User: The target is NifW, a bacterial nitrogenase-stabilizing and protective protein. Its site is largely helical and mixes hydrophobic side chains with charged ones.

The target sequence is MVAEKTFTEFTKLTDAEDFLKFFNIDYDATFVNVNRLHILKQFSLLIQEVDKVFPDVSETEKLEKYQLALTEAYELFKTSSPLETKLFKVFQEPPKNIVLLDDLVKEAGV

The starting design, a 70-residue minibinder, is SPEEEAERARFERLLERLGAIADRMIAEGKDDAEVLRFVRAGVRQLKNPEYRIELYQMLTLRVFEVRAAQ

How are replacements in the binder judged?

Model: Each variant is compared with the parent sequence, the best design so far. All structures and outcomes here are computed, not measured in an assay.

User: What does Ile53His + Arg67Glu do?

Model: Predicted binding is weaker. In the parent, these helix 3 residues touch hydrophobic surface, Ile53 at the target's Leu76 and Phe77, and Arg67 at its Phe54. The variant has no reliable pose, so its contacts are unknown. Polar histidine may suit the hydrophobic patch poorly, but neither replacement is tested alone.

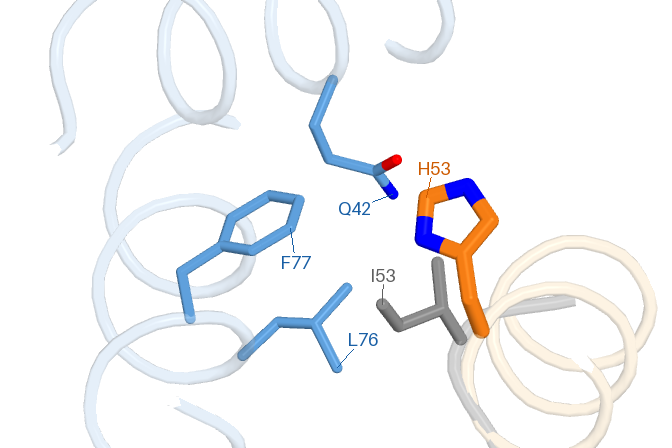
Ile53His is overlaid on the parent pose, with the old side chain gray, the new one orange, and target Gln42, Leu76 and Phe77 blue. The close-ups each come from a single predicted structure, whose polar contacts are dashed; the discussion ignores those that don't recur across predictions.

User: And Thr60Ile + Glu65Arg + Arg67Glu?

Model: This variant scores far above the start and becomes the parent sequence. On helix 3, Ile60 keeps threonine's contact with target Leu46 and also reaches target Glu72. Binder Glu65 sits near a like charge, target Glu49, whereas Arg65 forms a salt bridge with it. Glu67 still touches target Phe54 and adds a salt bridge to target Lys65, as does binder Asp32 in the shifted pose. Better charge matching plausibly helps, though the credit belongs to the set.

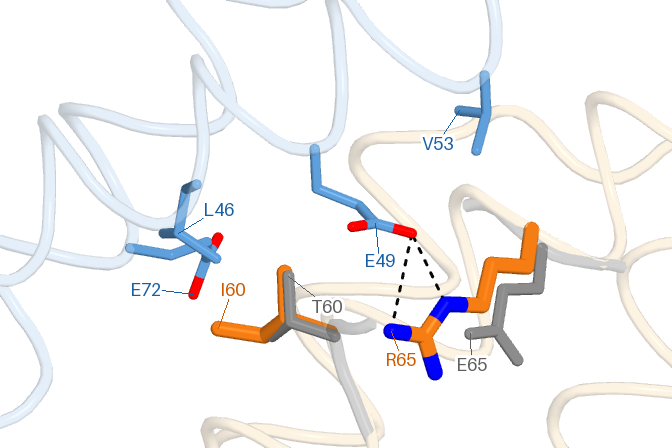
Glu65Arg and Thr60Ile are shown in the new pose with target Leu46, Glu49, Val53 and Glu72.

User: How does Arg44Asn + Ile53Trp fare?

Model: It ranks far worse. The parent's Arg44, on helix 2, forms salt bridges with target Glu75 and Glu84 and a hydrogen bond to the Glu75 backbone. Asparagine lacks that charge and reach, while tryptophan may be too bulky for Ile53's place against target Leu76 and Phe77. The variant cannot be placed confidently, so both explanations are inferences.

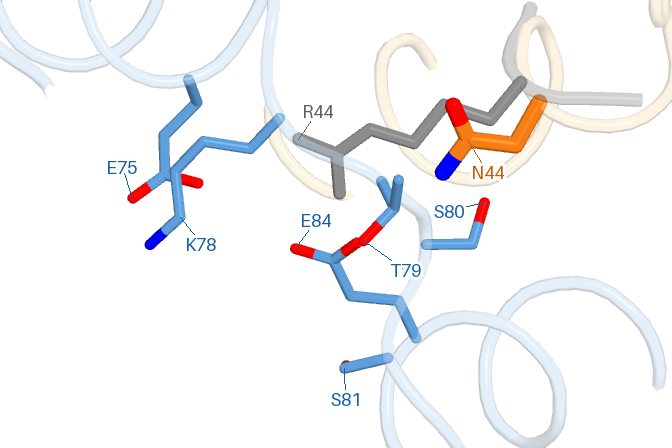
Arg44Asn is overlaid on the parent pose near target Glu75, Thr79, Ser80 and Glu84.

User: What about Asn48Ser + Ile53His + Gln57Glu?

Model: Predicted binding is greatly reduced, and no dependable pose emerges. In the parent, loop residue Asn48 has no consistent target contact, and Gln57 on helix 3 only grazes target Gln42 and Leu45. That makes the loss of Ile53's hydrophobic packing the likeliest cause.

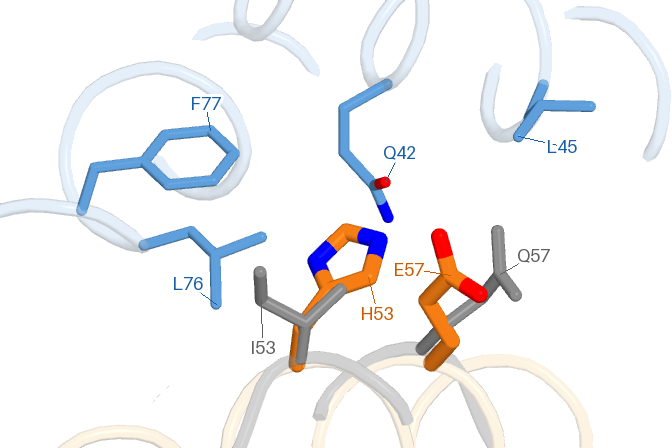
Ile53His and Gln57Glu are overlaid on the parent pose beside target Gln42, Leu45, Leu76 and Phe77.

User: What follows from Asp32Ser + Phe64Asn?

Model: The variant scores far below the parent. Asp32 on helix 2 pairs with target Lys65 and touches target Leu68, while Phe64 on helix 3 rests against target Val50 and Phe54. Serine removes a charge and asparagine a broad hydrophobic face. Either could explain why the prediction finds no convincing pose.

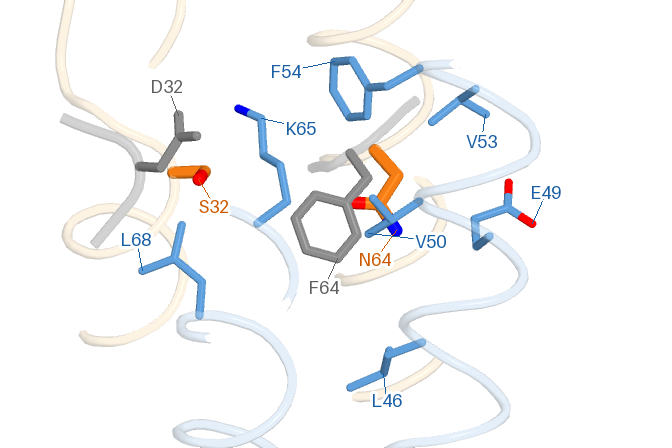
Phe64Asn and Asp32Ser are overlaid on the parent pose with target Val50, Phe54, Lys65 and Leu68.

User: And Glu28Val + Arg40Phe?

Model: Predicted binding is much weaker. Binder Glu28, on helix 1, makes no lasting contact, but Arg40 on helix 2 forms salt bridges with target Glu72 and Glu84. The variant's placement is uncertain, perhaps because phenylalanine offers these carboxylates neither a positive charge nor a hydrogen bond.

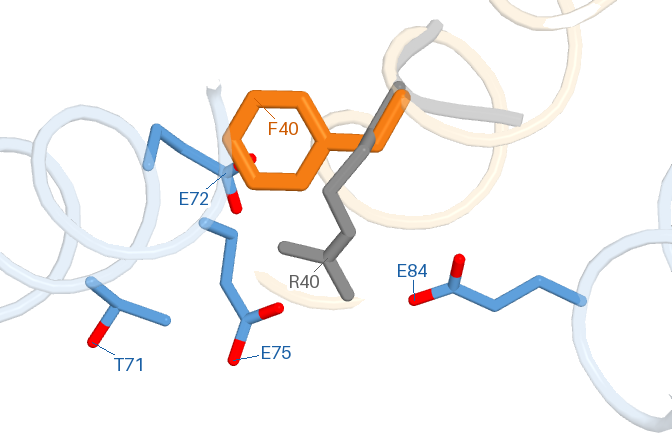
Arg40Phe is overlaid on the parent pose among target Thr71, Glu72, Glu75 and Glu84.

User: How about Arg24Lys + Arg40Tyr?

Model: It also ranks far worse, without a trustworthy pose. Arg24Lys conserves charge at a helix 1 position with no steady contact in the parent. Tyrosine can donate a hydrogen bond but cannot replace Arg40's salt bridges. Both aromatic replacements thus suggest that this acidic patch prefers a positive partner.

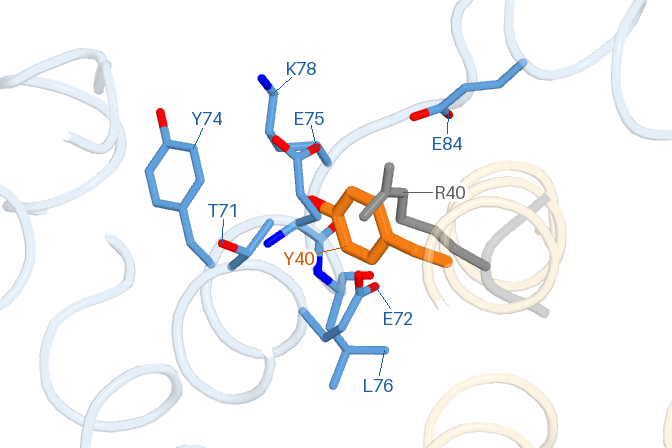
Arg40Tyr is overlaid on the parent pose near target Glu72, Glu75, Leu76 and Glu84.

User: What does Lys30Ser + Arg65Ile do?

Model: Predicted binding is sharply reduced. The binder's loop residue Lys30 has no regular target partner, whereas Arg65 lies against target Glu49 and pairs with its charge. Isoleucine cannot make that salt bridge, a plausible cause, although there is no reliable pose to confirm it and the loop replacement may contribute.

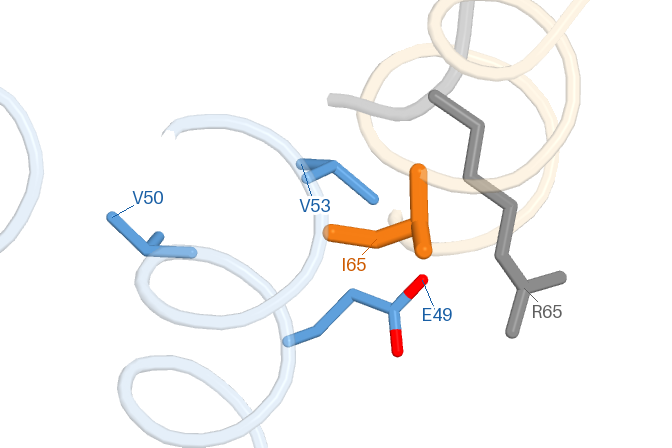
Arg65Ile is overlaid on the parent pose beside target Glu49, Val50 and Val53.

User: And Leu18Thr + Arg44Asp?

Model: This pair scores far below the parent. Position 18 on helix 1 has no stable target contact before or after. The pose shifts, and Asp44 only brushes target Thr79, losing arginine's bonds to target Glu75 and Glu84. Those glutamates probably repel the short, negative side chain.

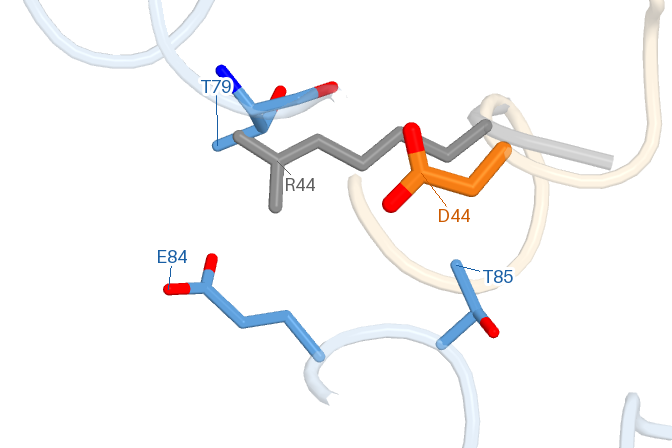
Arg44Asp is shown in the new pose with target Thr79, Glu84 and Thr85.

User: What happens with Ile53Gln + Tyr56Ala?

Model: Predicted binding is far weaker. In the parent, both helix 3 residues lean on target Leu76, with Ile53 also touching target Phe77 and Tyr56 hydrogen bonding to target Glu72. Glutamine adds polarity, and alanine removes both ring and hydroxyl. The variant has no credible pose, likely because too little hydrophobic surface remains here.

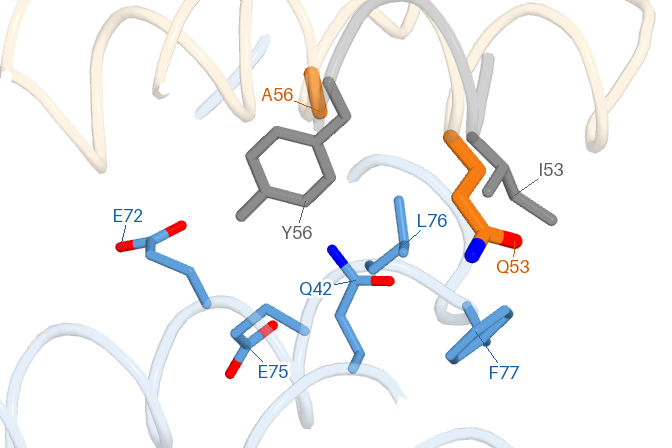
Tyr56Ala and Ile53Gln are overlaid on the parent pose with target Glu72, Leu76 and Phe77.

User: How does Arg44Lys + Ile53His + Gln57Glu compare?

Model: It ranks far worse and cannot be positioned with confidence. Lysine keeps Arg44's charge but lacks the branched guanidinium group that can engage several partners at once. Histidine again replaces a hydrophobic contact, and glutamate puts a charge where Gln57 lightly touches the target. Their effects cannot be separated.

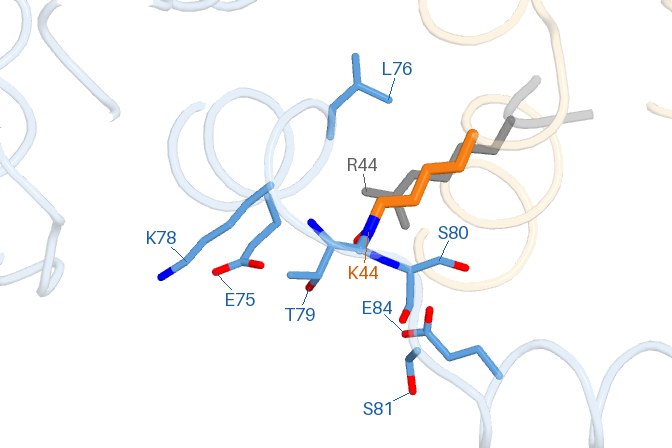
Arg44Lys is shown with target Glu75, Thr79, Ser80 and Glu84.

User: And Arg17Asn + Met25Tyr + Arg44Glu?

Model: Predicted binding is greatly reduced, with the pose left unresolved. Neither Arg17 nor Met25, both on helix 1, consistently touches the target in this parent. Suspicion falls on the charge reversal at binder position 44, which would set a carboxylate against target Glu75 and Glu84.

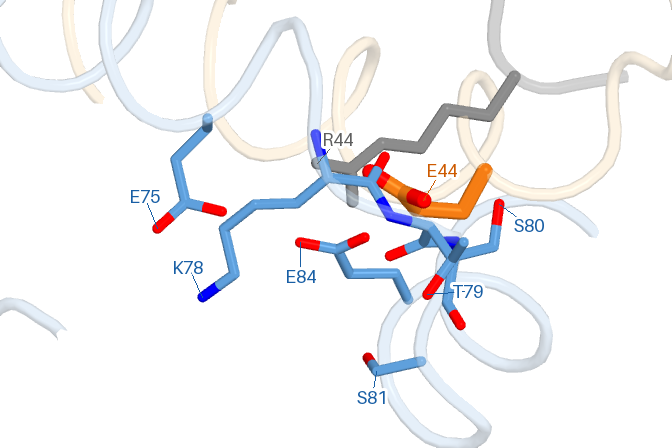
Arg44Glu is overlaid on the parent pose near target Glu75, Thr79, Ser80 and Glu84.

User: What about Arg44Lys + Gln57Ser?

Model: The variant scores far below the parent. In a shifted pose, Ser57 gains a hydrogen bond to target Gln42, but Lys44 merely skims target Glu75 and Ser80, with none of arginine's salt bridges or backbone bonding. This suggests that positive charge alone is insufficient at position 44.

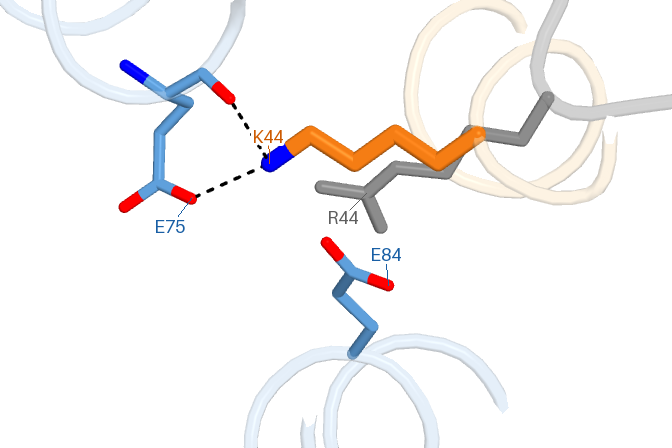
Arg44Lys is shown in the new pose with target Glu75 and Glu84.

User: What does Lys47Pro + Leu61Val do?

Model: Predicted binding is much stronger, and this variant becomes the parent sequence. Loop position 47 has no steady target contact as either residue. On helix 3, Leu61 lies against target Leu46 and Glu49, whereas the smaller Val61 just grazes Glu49.

The pose shifts and helix 1 gains contacts: Arg10 meets target Gln92, while Arg13 hydrogen bonds to that residue's backbone and touches target Glu93. Binder Asp32 loses target Lys65 and Leu68, and Ile60 loses target Glu72. Proline may stiffen the loop and valine may let the binder settle differently, but the local contacts do not explain the gain.

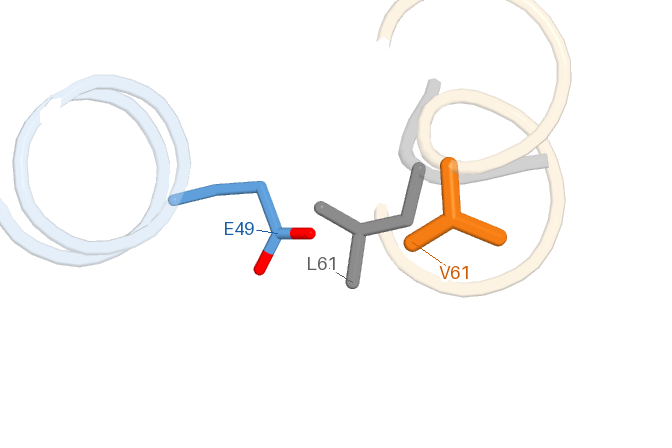
Leu61Val is shown in the new pose beside target Glu49.

User: And Val61Ala + Glu67Arg?

Model: It ranks far worse than the new parent. Ala61 rests on target Glu49, and Arg67 still touches target Phe54 but loses Glu67's salt bridge to target Lys65. As the pose moves, binder Arg10 and Arg13 give up their contacts with target Gln92 and Glu93. Binder Ile21, Met25 and Asp32 pick up target Val110, Ala108 and Lys65 respectively, apparently without compensating. Either the charge reversal or the smaller residue 61 could be responsible.

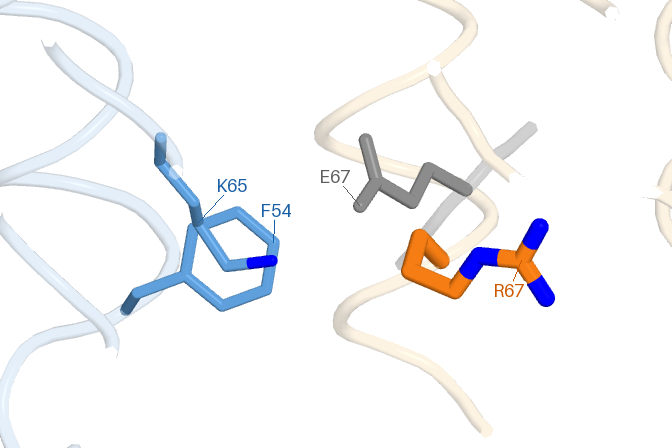
Glu67Arg is shown with target Phe54 and Lys65.

User: How does Asn48Ser + Gln57Glu fare?

Model: Predicted binding is essentially unchanged, so the parent sequence stays. Ser48, like asparagine, has no persistent contact, and Glu57 keeps glutamine's hydrogen bond to target Gln42 and its packing against target Leu45. A salt bridge between binder Glu50 and target Lys41 disappears at no evident cost. This points to Ile53His as the problem in Asn48Ser + Ile53His + Gln57Glu, though that variant has a different parent.

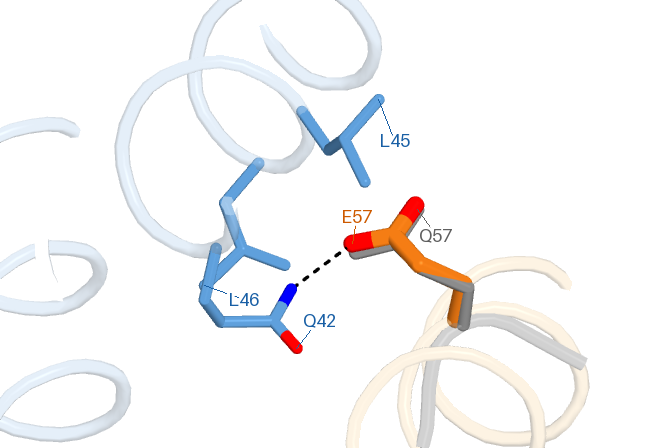
Gln57Glu is shown with target Gln42, Leu45 and Leu46.

User: Which design is best overall?

Model: The one carrying Lys47Pro + Thr60Ile + Leu61Val + Glu65Arg + Arg67Glu ranks far better than the start and has a confidently predicted interface.

Its sequence is SPEEEAERARFERLLERLGAIADRMIAEGKDDAEVLRFVRAGVRQLPNPEYRIELYQMLIVRVFRVEAAQ

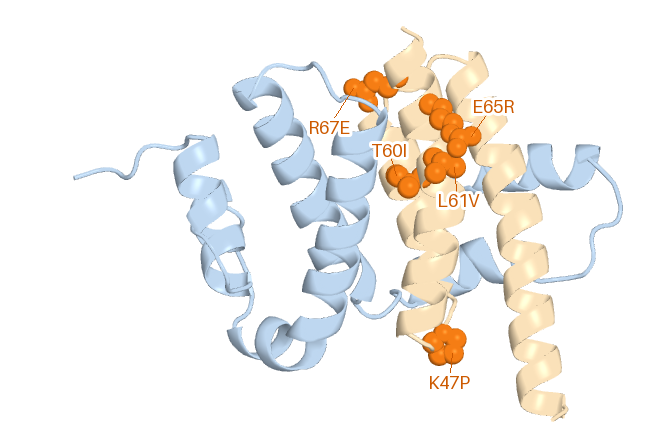
The whole final complex is shown with the target pale blue, the binder pale orange, and side chains that differ from the start as orange spheres.

User: What does this target want from a binder?

Model: The predictions favor arginine at binder positions 40 and 44, facing the acidic patch of target Glu72, Glu75 and Glu84. Along helix 3 they favor hydrophobic packing: Ile53 against target Phe77, Tyr56 against target Leu76 with a hydrogen bond to Glu72, Ile60 against target Leu46, and Phe64 against target Val50 and Val53. Binder Glu67 supplies a negative partner for target Lys65.

Pro47, Val61 and Arg65 belong to the favored combinations, but their roles are less clear. In the final pose, binder Arg65 no longer pairs with target Glu49 and lies near a like charge, target Lys52. That pose also sets binder Leu14, Leu18, Ile21 and Phe38 against the patch around target Phe88 and Phe91, while binder Arg10, Arg13 and Arg17 hydrogen bond along target Val90 to Glu93.

The binder appears to tolerate Asn48Ser + Gln57Glu. The predictions argue against aromatic residues at 40, replacing Arg44 even with lysine, polar or bulky residues at 53, and removing the rings at 56 or 64. Variants with isoleucine at 65, or with alanine at 61 plus arginine at 67, also rank far worse. Because every variant combines replacements, each single-position preference remains an inference.